Substitutions in a nanobody against ribosomal protein bS20

The target is small ribosomal subunit protein bS20 from Flavobacterium johnsoniae: MANHKSALKRIRSNEKRRVLNRYQHKTTRNAIKALRLATDKSDAAAKLSTVISMIDKLAKKNIIHDNKASNLKSKLTKHVAKL

The starting nanobody, numbered sequentially along its chain: DVQLVESGGGLVQPGGSLRLSCAASGRTSIIWEMGWFRQAPGKEREFIGAIQWEDGSTYYALSEKGRFTISRDNSKNTLYLQMNSLRPEDTAVYYCAAGLAIDSREEEDFDYWGQGTLVTVSS

A model of the two together, with the target as the first chain:
Amino acid sequence: MANHKSALKRIRSNEKRRVLNRYQHKTTRNAIKALRLATDKSDAAAKLSTVISMIDKLAKKNIIHDNKASNLKSKLTKHVAKL
Amino acid sequence: DVQLVESGGGLVQPGGSLRLSCAASGRTSIIWEMGWFRQAPGKEREFIGAIQWEDGSTYYALSEKGRFTISRDNSKNTLYLQMNSLRPEDTAVYYCAAGLAIDSREEEDFDYWGQGTLVTVSS
């Protein structure tokens, strides 16, 4: 059994990681919404690469599955192209 | 732009079942997910579960114990909540919600809301 001090350190580190992951997930969801509501093609195109990078980071951290990330990127790219 | 109308609420006895419906209308093509919340008197809105609209996959609150099932009829833009083994503590106003993103769970994650339908579980 880990000593008391080592166990407390792991609990605090896990909580910080969970908070950061939740924040990144929420931030990415908000960016997706903003991109989907954009009506100007030039503005949306400028944002698309940033949103794709945010989605890729969620997949790298296993917050979302790779298949979901691929589907999201495809749908957002097609959305922007049709504006 | 998007309108949601819940129906199917009412008075039901403990142990009974009830199916709620939520019809989406207006600009429904922008909806990526839909979900259910409830609010008991004096409490905050509580997430029940949601469905990803395109592929029909569902997810539920961690506290959900499997008495409720979320489903959809994509051809009618209608969301359902099947509630079984109802208890008096399930008495609440049930809300339908729609979102434009993924993995929404919190009240602030959803962008469109219905008016709510009252479910009363009492003998």
């Amino acid at each position: 059994m880990a000593n008391h001090k080592s166990a407390l350190k792991r609990i605090r580190s896990n909580e910080k990681r969970r908070v950061l992951n939740r924040y990144q997930h929420k931030t990415t969801r908000n960016a997706i919404k903003a991109l989907r509501l954009a009506t100007d093609k030039s503005d949306a195109a400028a944002k698309l690469s940033t949103v794709i990078s945010m989605i890729d980071k969620l997949a790298k951290k296993n917050i979302i599955h790779d298949n979901k990330a691929s589907n999201l990127k495809s749908k957002l790219t097609k959305h922007v192209a049709k504006l | 732009d998007v309108q949601l109308v819940e129906s199917g609420g009412g008075l039901v006895q403990p142990g009974g079942s009830l199916r709620l419906s939520c019809a989406a209308s207006g600009r429904t093509s922008i909806i990526w997910e839909m979900g259910w919340f409830r609010q008991a008197p004096g409490k905050e809105r509580e997430f029940i579960g949601a469905i990803q609209w395109e592929d029909g996959s569902t997810y539920y609150a961690l506290s959900e114990k499997g008495r409720f099932t979320i489903s959809r009829d994509n051809s009618k833009n209608t969301l359902y909540l099947q509630m079984n083994s109802l208890r008096p503590e399930d008495t609440a106003v049930y809300y339908c919600a729609a979102g434009l993103a993924i993995d929404s769970r919190e009240e602030e994650d959803f962008d469109y809301w219905g008016q709510g339908t009252l479910v009363t579980v009492s003998s």

All structures and outcomes described here are computed predictions, and none has been tested by experiment.

1. L100D puts a carboxylate in the nanobody's CDR3, where Leu100 rests against target Lys33 and Leu37 and hydrogen-bonds through its backbone to target Arg36. The design underperforms in silico, and the starting sequence remains the current lead. No reliable bound arrangement emerges, so contacts cannot be assigned, but a charged group is probably a poor partner for the nonpolar Leu37.

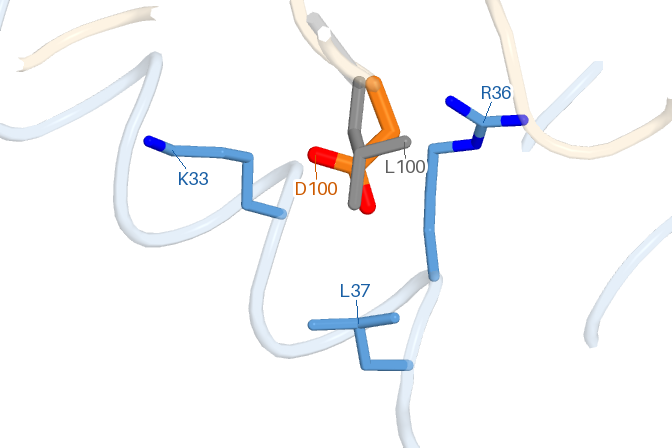
L100D laid onto the earlier design's pose, with the old side chain in gray, the new one in orange, and target Lys33, Arg36 and Leu37 in blue. Here and below, any dashes link polar atoms that lie close in one sampled model; only those that persist from model to model count as bonds in the text.

2. E54D shortens a CDR2 side chain that forms a salt bridge with target Lys75. Predicted binding is essentially unchanged, and the substitution is not kept. Asp54 preserves the salt bridge and adds a hydrogen bond to target Asn71, suggesting that the flexible lysine can meet an acid of either length.

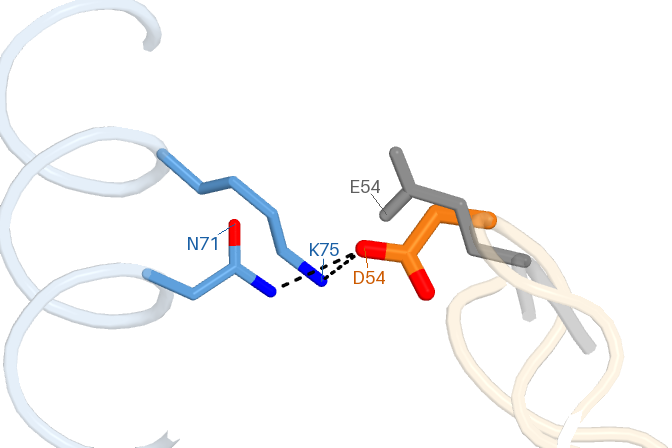
E54D with target Asn71 and Lys75.

3. I102F replaces a CDR3 isoleucine that touches target Leu72. The modelled interface improves, and this design becomes the current lead. Phe102 keeps that contact and also reaches target His25, Arg29, Ile32 and Lys68. The broad ring probably covers the surface between these helical segments more fully than isoleucine can, lying against both nonpolar residues and the hydrocarbon stems of basic ones.

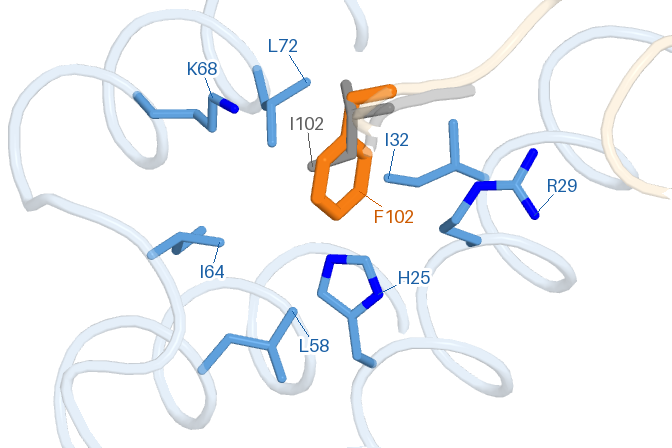
I102F among target His25, Arg29, Ile32, Lys68 and Leu72.

4. D109A + D111E alters two CDR3 acids: Asp109 pairs with target Arg29, while Asp111 lies against target Lys33 and pairs with its charge. The design is predicted to bind much more weakly and is set aside. Ala109 only grazes Lys33, Glu111 retains its salt bridge, and binder Asp103 loses its hydrogen bond to target His25. Losing the charge pair with Arg29 is a likely cause, although the two substitutions are not tested separately.

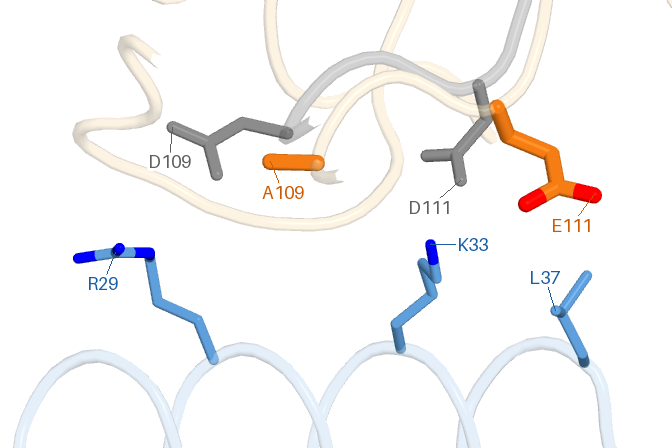
D109A + D111E with target Arg29, Lys33 and Leu37.

5. I30G + E54D removes the side chain of Ile30 in CDR1, whose backbone hydrogen-bonds to target Arg36, and shortens the acid paired with target Lys75. The predicted effect is neutral, so the current lead stands. Both interactions survive, consistent with a main-chain bond at position 30 that glycine can also supply.

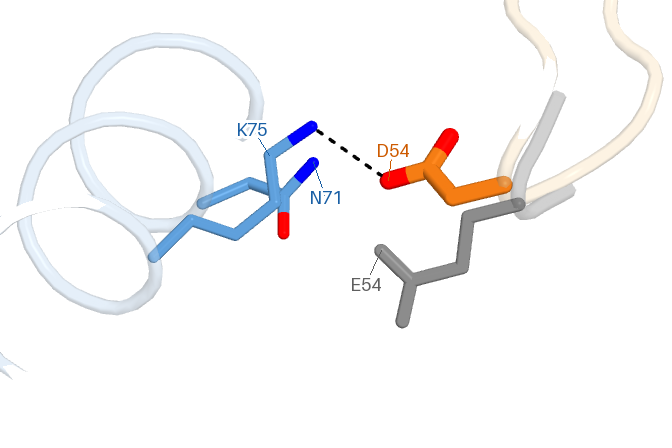
The E54D substitution beside target Asn71 and Lys75.

6. F110Y adds a hydroxyl to a CDR3 phenylalanine that has no persistent contact with the target. The substitution is predicted to weaken binding and is dropped. Tyr110 makes no lasting contact either, so the contacts do not explain the result.

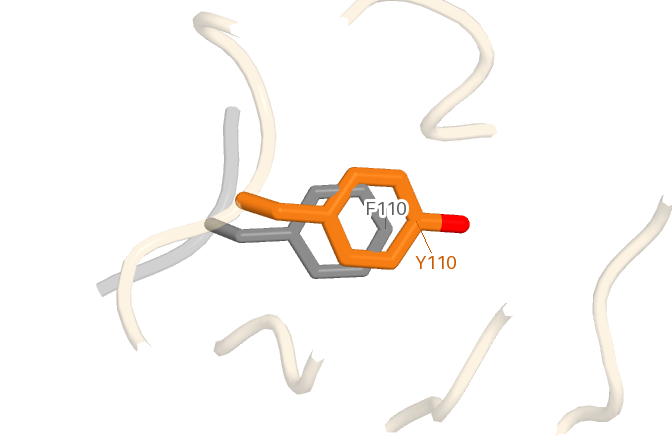
F110Y, with no target residue near enough to be drawn.

7. S104E introduces an acid at a CDR3 serine that does not steadily engage the target. The modelled interface deteriorates, and serine stays. Glu104 forms a salt bridge with target Lys33, and some contacts appear elsewhere, but binder Trp32 leaves target Ile32 and Leu76, and binder Leu100 loses its backbone bond to target Arg36. The rearrangement may cost more than the new charge pair returns.

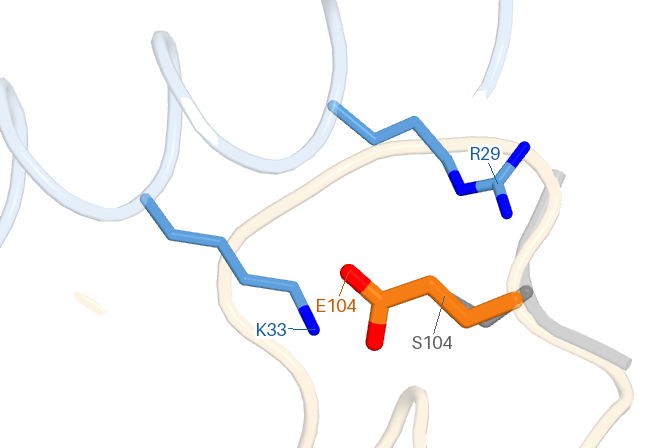
S104E with target Arg29 and Lys33.

8. S104Y replaces the same unengaged serine with an aromatic residue. This design is predicted to bind more weakly than the current lead and is not adopted. Tyr104 lies against target Arg29, the backbone of binder Ser29 bonds to target Arg36, and binder Ala101 reaches target Ile32. These gains leave the decline unexplained, though the glutamate and tyrosine results together suggest that position 104 suits a small residue.

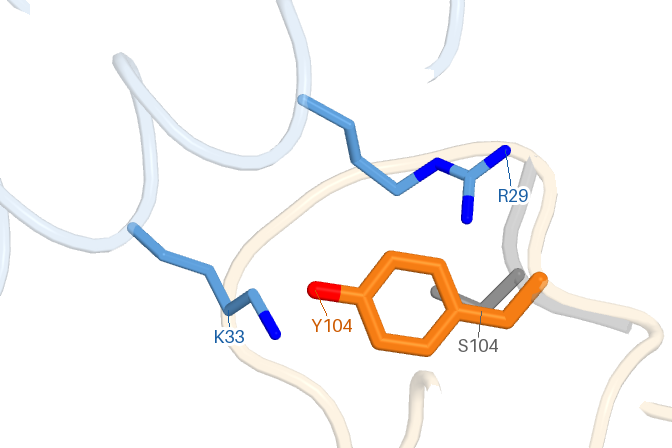
S104Y with target Arg29 and Lys33.

9. L100P places proline in CDR3, where the leucine of the current lead touches target Leu37 and bonds through its backbone to target Arg36. The predicted effect is strongly negative, and leucine is retained. Pro100 keeps the hydrogen bond and contacts target Lys33, Arg36 and Leu37, so no lost contact accounts for the outcome. Proline restricts backbone geometry and lacks an amide hydrogen, either of which could strain the loop.

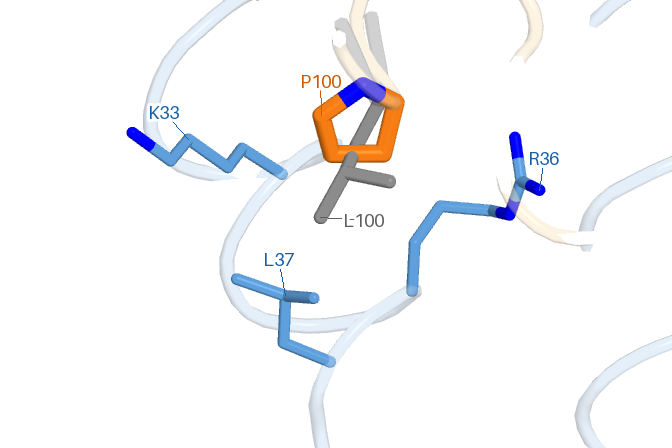
L100P with target Lys33, Arg36 and Leu37.

10. L100F offers a larger hydrophobic group in place of the leucine that meets target Arg36 and Leu37. In silico it underperforms the current lead, which is unchanged. Phe100 rests on both residues, but the backbone hydrogen bond to Arg36 disappears. The ring may fit only by displacing the main chain.

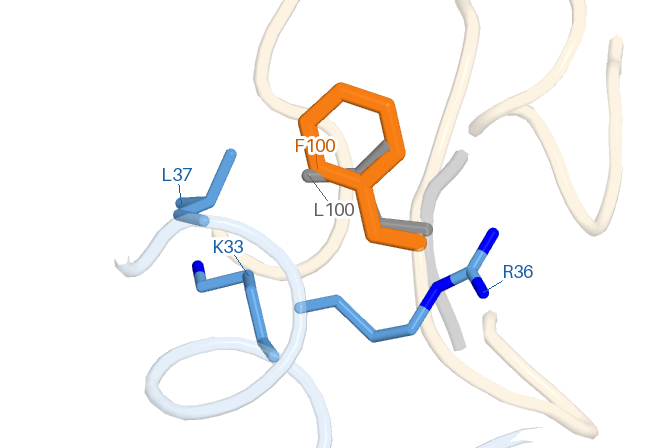
L100F with target Lys33, Arg36 and Leu37.

11. I30E + I31E puts adjacent acids in CDR1, where Ile30 makes a backbone bond to target Arg36 and Ile31 only brushes it. The pair is predicted to weaken binding greatly and is discarded. The nanobody has no well-defined placement on the target, leaving the cause uncertain. Neighboring carboxylates may repel each other or disturb the loop despite the basic surface nearby, and neither can be blamed alone.

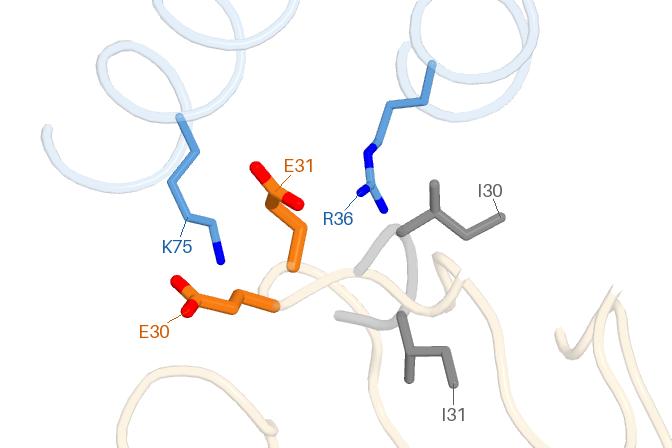
I30E + I31E laid onto the earlier design's pose, with target Arg36 and Lys75.

12. W32Y + F102Y changes two aromatic residues. Trp32 in CDR1 contacts target Ile32, Arg36, Leu72, Lys75 and Leu76, while Phe102 in CDR3 contacts target His25, Arg29, Ile32, Lys68 and Leu72. The design performs about as well as the current lead in silico and is not carried forward. Tyr32 gains a hydrogen bond to target Asn71 but leaves Ile32 and Leu76, and Tyr102 bonds to His25 and, through its backbone, to Arg29. Elsewhere in the binder, Arg27 gains bonds to the target backbone, Asp103 releases His25, and Ile30 loses its bond to Arg36. The gains and losses appear to cancel.

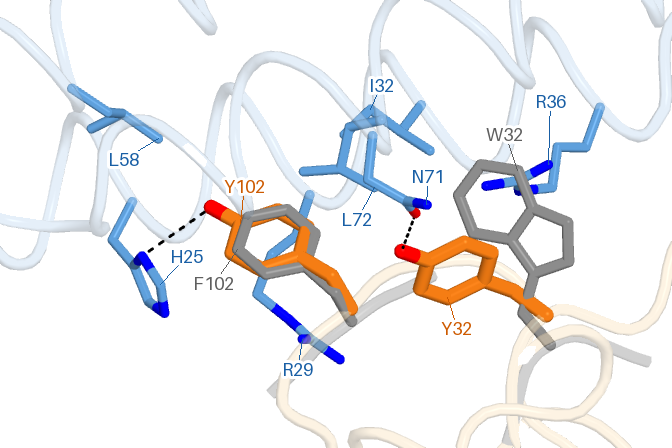
W32Y + F102Y with target His25, Arg29, Ile32, Arg36, Asn71 and Leu72.

13. L100T brings a shorter, polar side chain to the position that touches target Leu37 and bonds to target Arg36. Binding is predicted to be weaker, so the current lead is kept. Thr100 maintains the backbone bond but no longer reaches Leu37. Taken with aspartate, proline and phenylalanine, this suggests that leucine supplies nonpolar reach without disturbing the main chain.

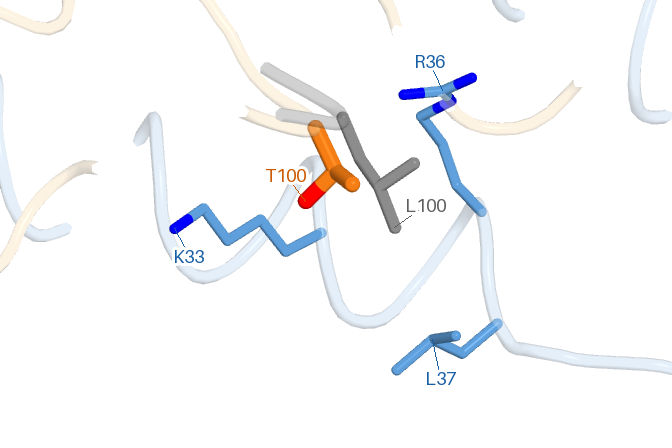
L100T with target Lys33, Arg36 and Leu37.

14. A101S adds a hydroxyl to a CDR3 alanine that sits against target Arg29. The modelled interface improves markedly, making this the current lead, with I102F retained. Ser101 keeps the contact and hydrogen-bonds to the backbone of Arg29, while binder Glu106 gains a salt bridge with target Lys26. Serine is probably small enough to fit where alanine does while fastening the loop to a relatively rigid point on the helix.

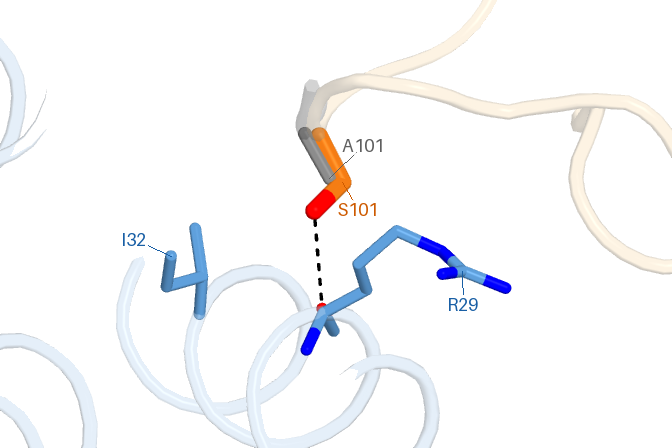
A101S with target Arg29 and Ile32.

15. W32E puts an acid in place of the CDR1 tryptophan that spans target Ile32, Arg36, Leu72, Lys75 and Leu76. The predicted effect is negative, and the substitution is not kept. Glu32 forms salt bridges with Arg36 and Lys75 but abandons the nonpolar residues, and binder Ile30 loses its backbone bond to Arg36. Carboxylates are costly to strip of water, which may make glutamate a poor match for this partly hydrophobic patch.

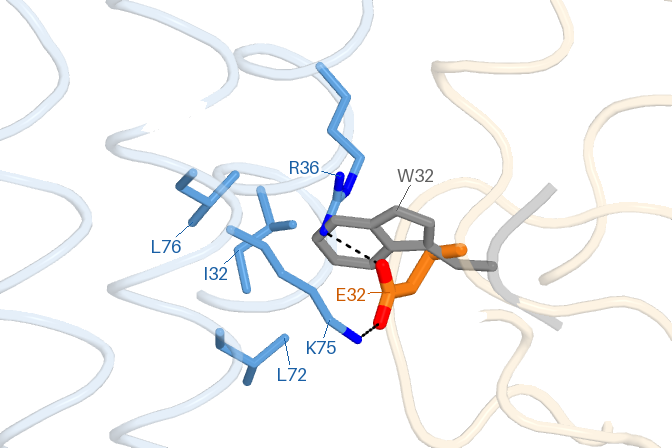
W32E with target Ile32, Arg36, Leu72, Lys75 and Leu76.

16. D103S removes a CDR3 carboxylate that lies against target His25, hydrogen-bonds to it and forms a salt bridge with target Lys68. The design underperforms by a wide margin in silico, and aspartate stays. Ser103 makes only glancing contact with target His25, Arg29 and Lys68, and binder Ser101 loses its bond to the Arg29 backbone. Aspartate seems both to anchor its own site and to position the neighboring part of the loop.

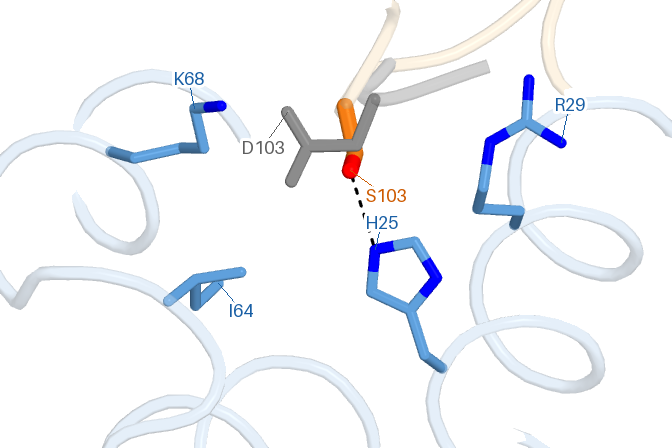
D103S with target His25, Arg29, Ile64 and Lys68.

17. W32M + G99S replaces the CDR1 tryptophan that covers target Ile32, Arg36, Leu72, Lys75 and Leu76, along with a CDR3 glycine that has no stable target contact. The design is predicted to bind more tightly and becomes the current lead. Met32 touches only Arg36, and Ser99 hydrogen-bonds to target Arg29. Binder Arg27 gains bonds to the backbone of target Arg36 and Leu37, and binder Ser29 bonds to Arg36. Losses include the salt bridge of binder Glu54 and the backbone bond of binder Leu100. The new hydrogen bonds may outweigh what is lost, but neither substitution can be credited alone.

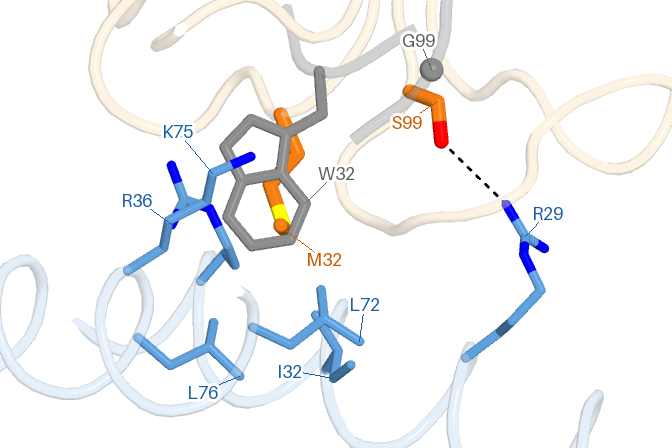
W32M + G99S with target Arg29, Ile32, Arg36, Leu72, Lys75 and Leu76.

18. D103S is now made in the lead carrying Met32 and Ser99, where Asp103 still engages target His25 and Lys68. The modelled interface deteriorates sharply, and the substitution is rejected. Ser103 merely skims target Arg29, while binder Arg27 loses its bond to target Arg36 and binder Asp55 its salt bridge with target Lys75. The same outcome in two backgrounds supports a need for the reach and charge of aspartate.

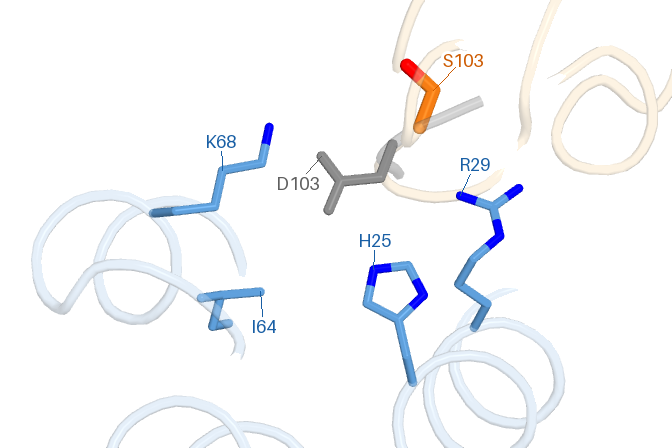
D103S beside target His25, Arg29, Ile64 and Lys68.

The best design overall is design 17, which carries W32M + G99S + A101S + I102F and is predicted to bind far more tightly than the starting nanobody. Its sequence is: DVQLVESGGGLVQPGGSLRLSCAASGRTSIIMEMGWFRQAPGKEREFIGAIQWEDGSTYYALSEKGRFTISRDNSKNTLYLQMNSLRPEDTAVYYCAASLSFDSREEEDFDYWGQGTLVTVSS

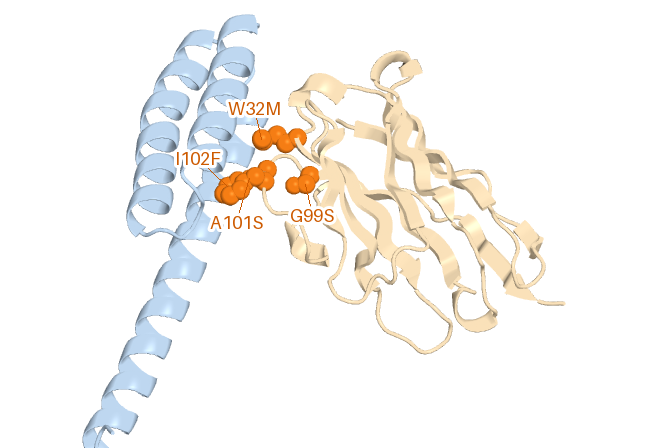
The final complex, with the target in pale blue, the nanobody in pale orange and the side chains that differ from the start as orange spheres.

The predictions favor a binder whose CDR3 meets the basic helices of bS20 with closely fitted packing and well-placed acids. Its core is leucine at 100 against target Leu37, serine at 101 bonded to the backbone of target Arg29, an aromatic ring at 102 reaching target Ile32 and Leu72, and aspartate at 103 engaging target His25 and Lys68. Aspartates at 109 and 111, paired with target Arg29 and Lys33, are best kept together. CDR1 holds target Arg36 largely through hydrogen bonds involving backbone atoms, while CDR2 meets target Lys75 and tolerates either acid at 54. Methionine at 32 and serine at 99 are favored as a pair.

The predictions disfavor removing the carboxylate at 103, placing a polar residue, proline or phenylalanine at 100, enlarging 104, or adding a hydroxyl at 110. They also disfavor adding acids simply because the target is basic: glutamate at 32 or 104 underperforms despite new salt bridges, and glutamates at both 30 and 31 underperform severely.